An arginine on a loop stands out in this site on CyaY, a bacterial iron-sulfur cluster assembly protein. Beside it lies a sheet bearing both hydrophobic and charged side chains. Every structure and every verdict on binding here comes from computation, not experiment.

The target sequence is: MPPLSESEFLALAGKELDRIEAAVEAAADAADADIEISRTGNVMELEFENGSKIIINSQAPMQELWVAARSGGFHFRRDGERWVDTRSGDELYAALSAYVSQQAEAALKLG

The starting antibody Fv is: VH: EVQLVESGGGLVQPGGSLRLSCATSGFTFSKYYMSWVRQAPGKGLVWIGEVSPKGLMTNYTPSLKDQFTISRDNAKNTLYLQMNSLRAEDTAVYYCTRIGVSKLGSATIGLDYWGQGTLVTVSS VL: DIQMTQSPSSLSASVGDRVTITCRASQDIFKYLNWYQQKPGKAPKLLIYYASRLQSGVPSRFSGSGSGTDFTFTISSLQPEDIATYYCQQDLAGPWTFGQGTKLEIK

The two are predicted to dock like this:
């Protein structure tokens, strides 16, 4: 697929961060989990009750979404309408569900 | 008065096993991630891994995960490191550490308290 | 994994000198960078977290700065008790990783 312009990538990444935020809020409500979400520009921080964090940010030069969690650092690239891990091929929301569940110490499903 | 006191170190033969304990006091143990770090003589610090506050999740430095198991007993305020198939390169001081929590919510604090360490020597 | 590289590996300085140690991360770690001091025969001690915040009880001559990939640790006026090895460490993503250490000696 042809590469996106920086402005096109930022628009898609920004919309995806919005969707992630909504998904986390919904999953936290469903599981009665306390997750604090904050955003500054292209960076989103999830803070868990146990004090751990997940950092999600967009990287325009790489055209990726990066996720930093206790289990590792992960990079996602668009594949059609989805985002997939550049190494494992895992779909973004399935992967986030695993990362978030680990740090919430409870089962959460995003998406 | 946070205190972390390691015990269980000593001399062990190659291929052997050893379990280290870390007795904790002065804080609410069940609310913190806990971690082990080791340091071979004259060498740098190596993060071994961590265990979540409820004990449900662990994460390890990948090269060490098949050899070490971190666990905790929240009723006894004690952290454990099970070490298996020990080799000479596992000779080190092993430190119990607490992973700090930011009071303001957005800043990460690193390994804010450390025990004095316990020496494990792997030698024939 | 995020690799941390310290420079220099060792240095000698005189009491009163300004000492600077640098740390470089293999990828953007924002400000998720900590500094530790380890005096000979002792456990490490956290000095600075989140790149620039002083841990409670740490003297003000110690400071840190930087963001992204390049970080600096400074002792404004070296004291005899500052003889130690200093380590940087990232806590952005697992596994947590340390720099190789910088050994500081008095001339």

H: and L: mark the antibody's heavy and light chains, each numbered sequentially, and unprefixed residues belong to the target. The parent sequence is the best design so far, and it is replaced only when a mutant improves on it.

Is predicted binding impaired by H:T108S with L:L92F? H:T108 grazes K53, while L:L92 rests against I55 and A68. Yes, severely. Both new residues keep the same partners, so the contacts do not explain the drop, and neither substitution can be singled out.

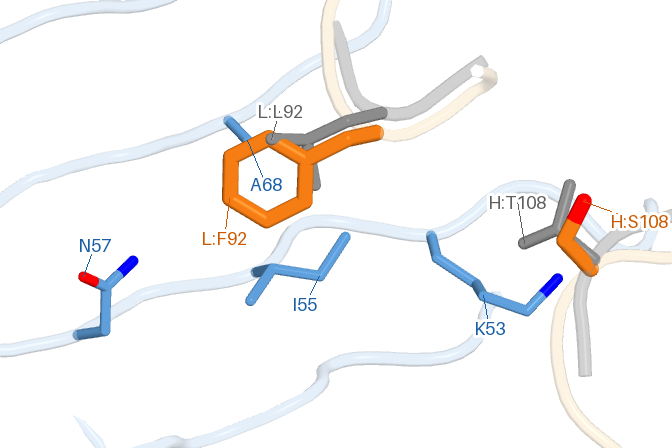
L:L92F and H:T108S near K53, I55, N57 and A68, with old side chains gray, new ones orange and target residues blue. Dashes in these pictures mark polar contacts in a single prediction; the text follows the consensus of the predictions, so the two can differ.

Would a mutant with L:Y32D and L:G94A be expected to bind less well than the parent sequence? L:Y32 lies against I55, and L:G94 forms a backbone-to-backbone hydrogen bond with A69. Yes, far less well. The mutant cannot be placed reliably on the target. Even a methyl group might crowd such a close backbone pairing, though the lost tyrosine could also matter.

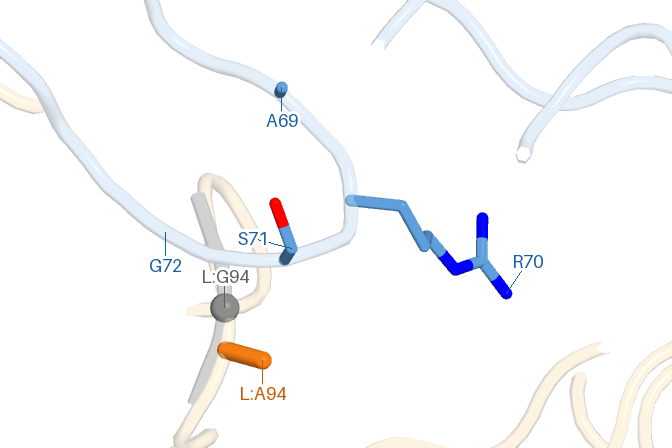
L:G94A beside A69, R70, S71 and G72.

Will the target be bound less tightly in the model after H:K54N and L:G94S? H:K54 touches E105 and shares a backbone hydrogen bond with it, while L:G94 pairs with A69. Yes, much less tightly. Again no dependable binding position emerges. Suspicion falls on the glycine, replaced in both such cases, but removing a positive charge near E105 may contribute.

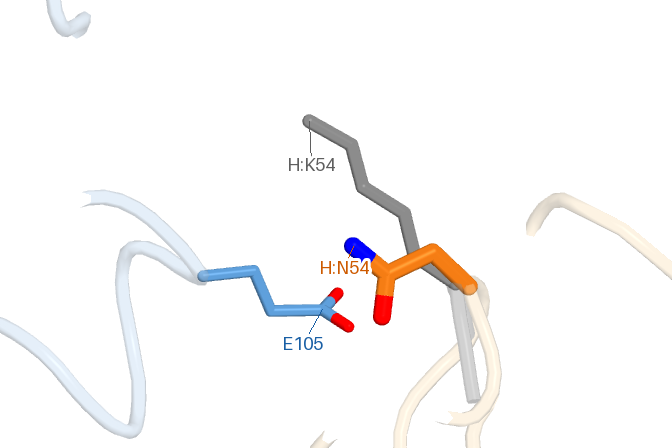
H:K54N near E105, with the mutant overlaid on the earlier design's pose.

What happens to predicted binding if we go with H:Y33F? This CDR-H1 tyrosine sits against N50, S52 and R70. It improves, and H:Y33F enters the parent sequence. Phenylalanine keeps all three partners. H:E50, already salt-bridged to R70, now also nestles against it, while H:K54 loses its hydrogen bond to E105. The tyrosine made no hydrogen bond to the target, so dropping its hydroxyl may spare the cost of burying a polar group.

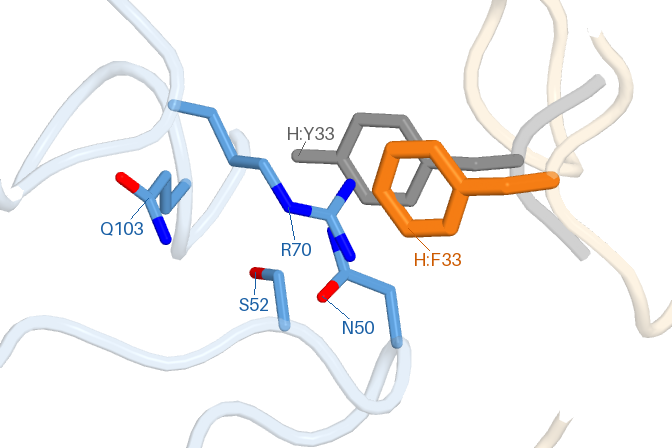
H:Y33F among N50, S52, R70 and Q103.

Is computed binding impaired by H:S106G with L:Y32D? H:S106 brushes E45 and K53, and L:Y32 now hydrogen-bonds to E45 as well as touching I55. No, it is roughly preserved, so the parent sequence stays. The glycine skims E47 and G51, and the aspartate forms a salt bridge with K53, which may offset the lost ring. Tolerance of L:Y32D here points further toward L:G94A as the cause of that pair's earlier drop.

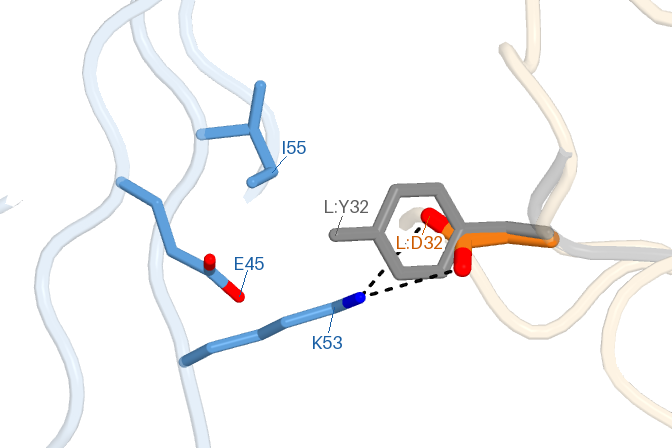
L:Y32D near E45, K53 and I55.

Would the L:W96F mutant be predicted to bind less well than the parent sequence? This CDR-L3 tryptophan only just reaches R70. No, it would bind better, and the substitution is kept. Phenylalanine settles against R70, where an aromatic face suits the flat, positive guanidinium group. H:S52, H:K54 and H:L56 gain contacts with E105, while H:E50 fits less closely against R70 and H:N59 loses its hydrogen bond to Q102. The benefit may therefore come from a shift across the interface.

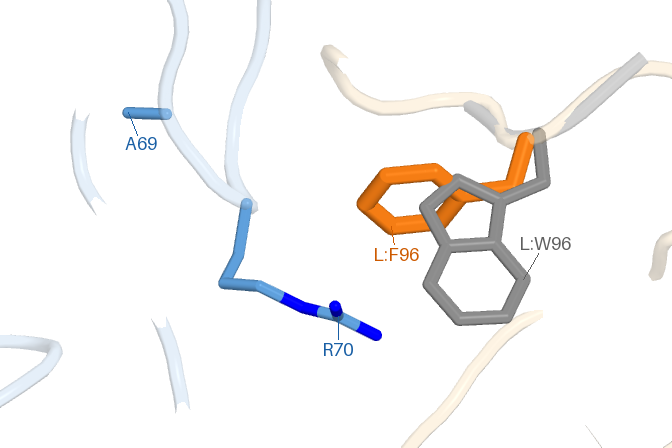
L:W96F beside A69 and R70.

Will the modelled complex hold less tightly after H:P53H and L:G94M? H:P53 leans on N50, and L:G94 still pairs with the A69 backbone. Yes, far less tightly. The prediction settles on no trustworthy arrangement. Methionine probably cannot fit where glycine sits, although losing proline could also unsettle CDR-H2.

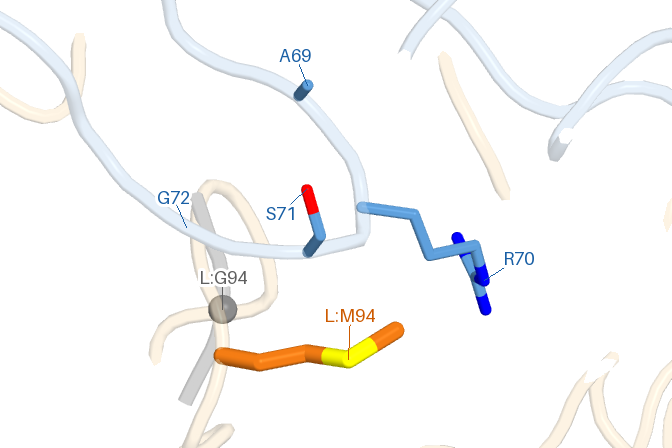
L:G94M beside A69, R70, S71 and G72.

What happens to expected binding if we go with L:F30L? This CDR-L1 ring covers V43 and N57. Very little, and the substitution is not adopted. Leucine retains V43 but not N57. L:D28 gains a hydrogen bond to Q59, while H:S52 and H:K54 give up contacts with E105. A smaller hydrophobic side chain appears sufficient here.

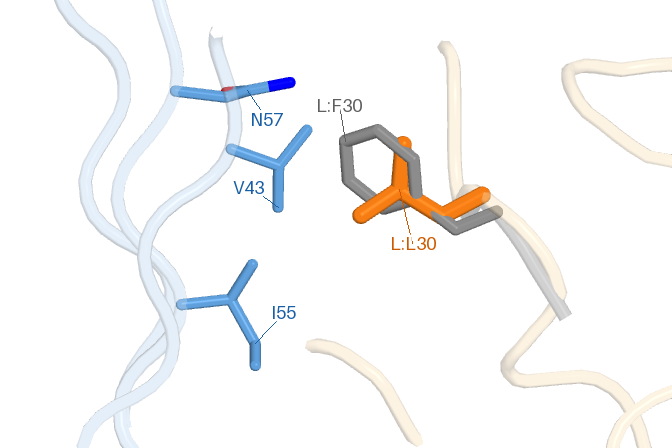
L:F30L near V43, I55 and N57.

Is predicted binding impaired by H:A107Y? This CDR-H3 alanine makes only glancing contact with E47, G51 and K53. No, it is about the same, and alanine stays. Tyrosine merely brushes E47 and G51, suggesting an open edge where extra bulk finds little to grip.

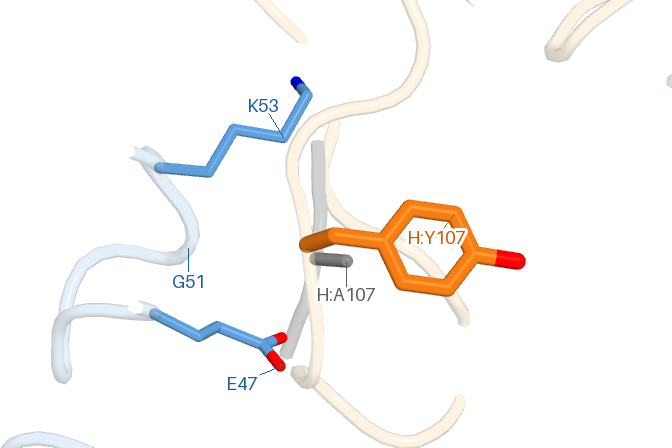
H:A107Y near E47, G51 and K53.

Would a mutant with H:M57F and H:G105K be expected to bind less well than the parent sequence? H:M57 lies across R70, Q102 and Q103, while H:G105 has no lasting contact with the target. No, it would bind better, and both substitutions are carried forward. The phenylalanine meets R70, S71 and Q102, and H:N59 trades contact with S71 for a hydrogen bond to the R70 backbone. The lysine finds no steady partner but could affect loop shape or overall charge, so neither substitution can claim the gain alone.

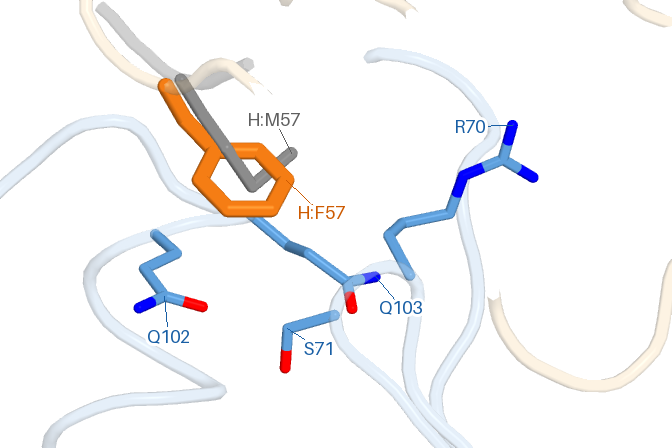
H:M57F among R70, S71, Q102 and Q103.

Will the target be held less tightly in the prediction after L:A93V and L:G94L? L:A93 touches A68, and L:G94 now hydrogen-bonds to the backbones of both A69 and R70. Yes, much less tightly. Valine reaches A68 and G72 and leucine touches R70, but both backbone bonds vanish, as do several CDR-H2 contacts with E105. The added bulk plausibly pries the two backbones apart.

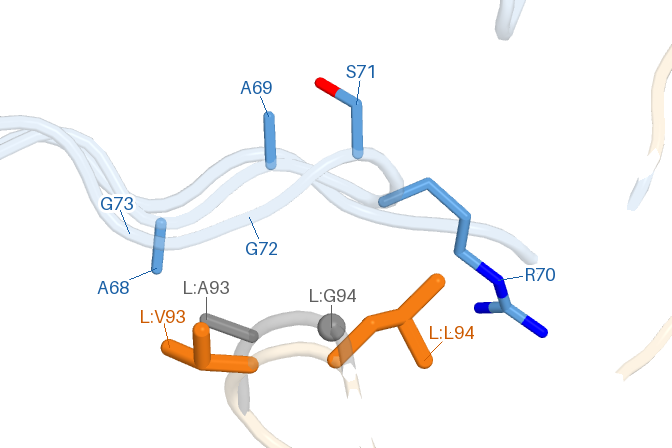
L:G94L and L:A93V beside A68, A69, R70, S71, G72 and G73.

What happens to computed binding if we go with H:I99V and L:F96W? H:I99 grazes R70, and L:F96 presses against it. It is roughly unchanged, so neither is kept. Valine still grazes R70, the restored tryptophan now lies against it, and H:E50 draws closer, while L:G94 loses its bond to the R70 backbone. Phenylalanine's earlier advantage may thus depend on the surrounding residues.

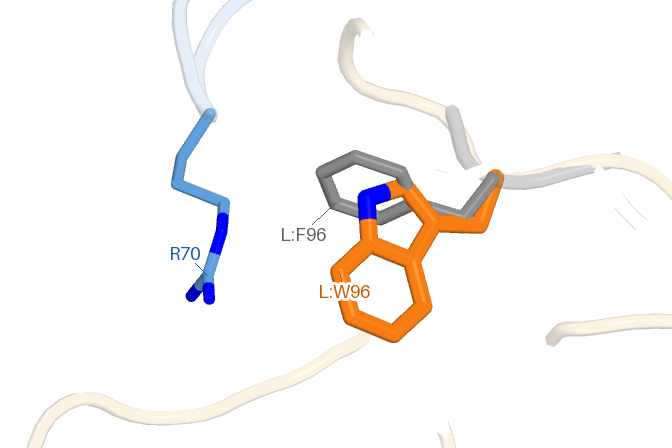
L:F96W beside R70.

Is modelled binding impaired by H:F57S? The ring spans R70, S71 and Q102. No, it is largely preserved, and the parent sequence stands. Serine touches Q102 and hydrogen-bonds to its backbone. H:N59 returns to S71 and H:E50 closes on R70, but H:N59 and L:G94 lose their bonds to the R70 backbone. A polar contact apparently can stand in for the ring, another reason not to credit H:M57F alone for the earlier gain.

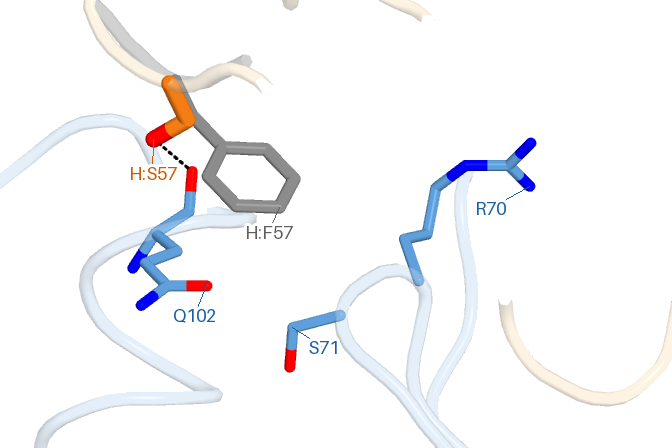
H:F57S near R70, S71 and Q102.

Would a mutant with H:F33W and H:L56D be predicted to bind less well than the parent sequence? H:F33 rests on N50 and S52, while H:L56 touches E105 and shares a backbone hydrogen bond with it. Yes, far less well. Tryptophan leaves N50 and S52 for R70, and aspartate has no stable contact. H:G55 loses its bond to E105 and H:F57 parts from R70, though H:P53 and H:N59 pick up contacts. Repulsion between aspartate and E105, an oversized ring, or both could be responsible.

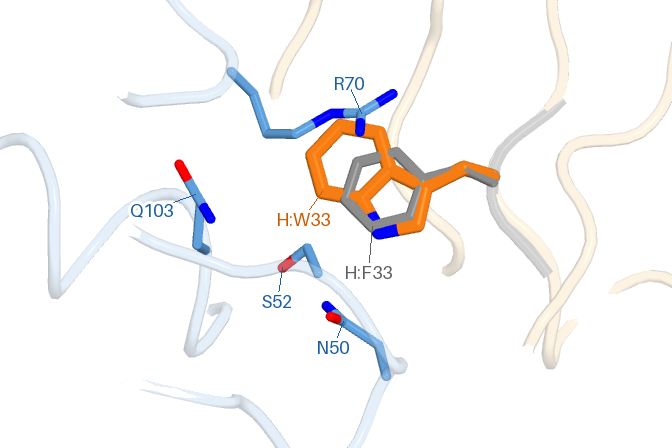
H:F33W among N50, S52, R70 and Q103.

The best design carries H:Y33F, H:M57F, H:G105K and L:W96F. It is predicted to bind far better than the starting antibody, with a confidently modelled interface.

Its sequence is: VH: EVQLVESGGGLVQPGGSLRLSCATSGFTFSKYFMSWVRQAPGKGLVWIGEVSPKGLFTNYTPSLKDQFTISRDNAKNTLYLQMNSLRAEDTAVYYCTRIGVSKLKSATIGLDYWGQGTLVTVSS VL: DIQMTQSPSSLSASVGDRVTITCRASQDIFKYLNWYQQKPGKAPKLLIYYASRLQSGVPSRFSGSGSGTDFTFTISSLQPEDIATYYCQQDLAGPFTFGQGTKLEIK

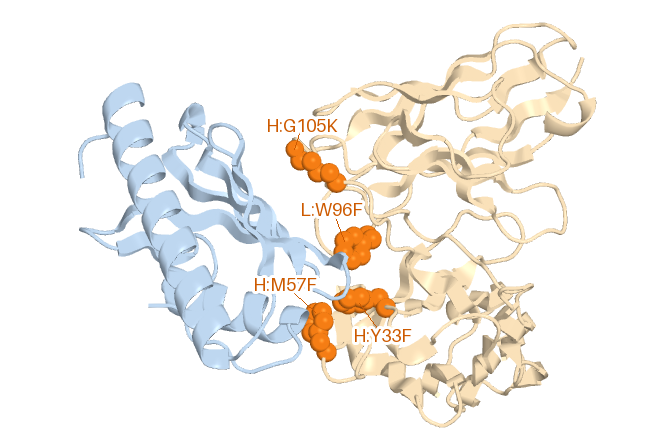
The whole final complex, with the target pale blue, the antibody pale orange and side chains that differ from the start as orange spheres.

For this target, the predictions favor surrounding R70 with a salt bridge from H:E50 and an aromatic ring at L:96, while L:G94 pairs with the backbone of A69 and R70. Keep that glycine: every mutant replacing it fares far worse, although each also carries a second substitution. Against N50 and S52, phenylalanine is preferred to tyrosine at H:33.

They also favor cradling E105 with H:S52 and the backbone of H:K54 through H:L56, and covering V43, I55 and A68 with hydrophobic side chains at L:30, L:92 and L:93. There is latitude at H:57 and H:107, and L:32 appears to accept either a tyrosine reaching E45 or an aspartate reaching K53. Be wary of an acidic residue beside E105 and of extra bulk at H:33, L:92 or L:93, remembering that each of these warnings comes from paired substitutions.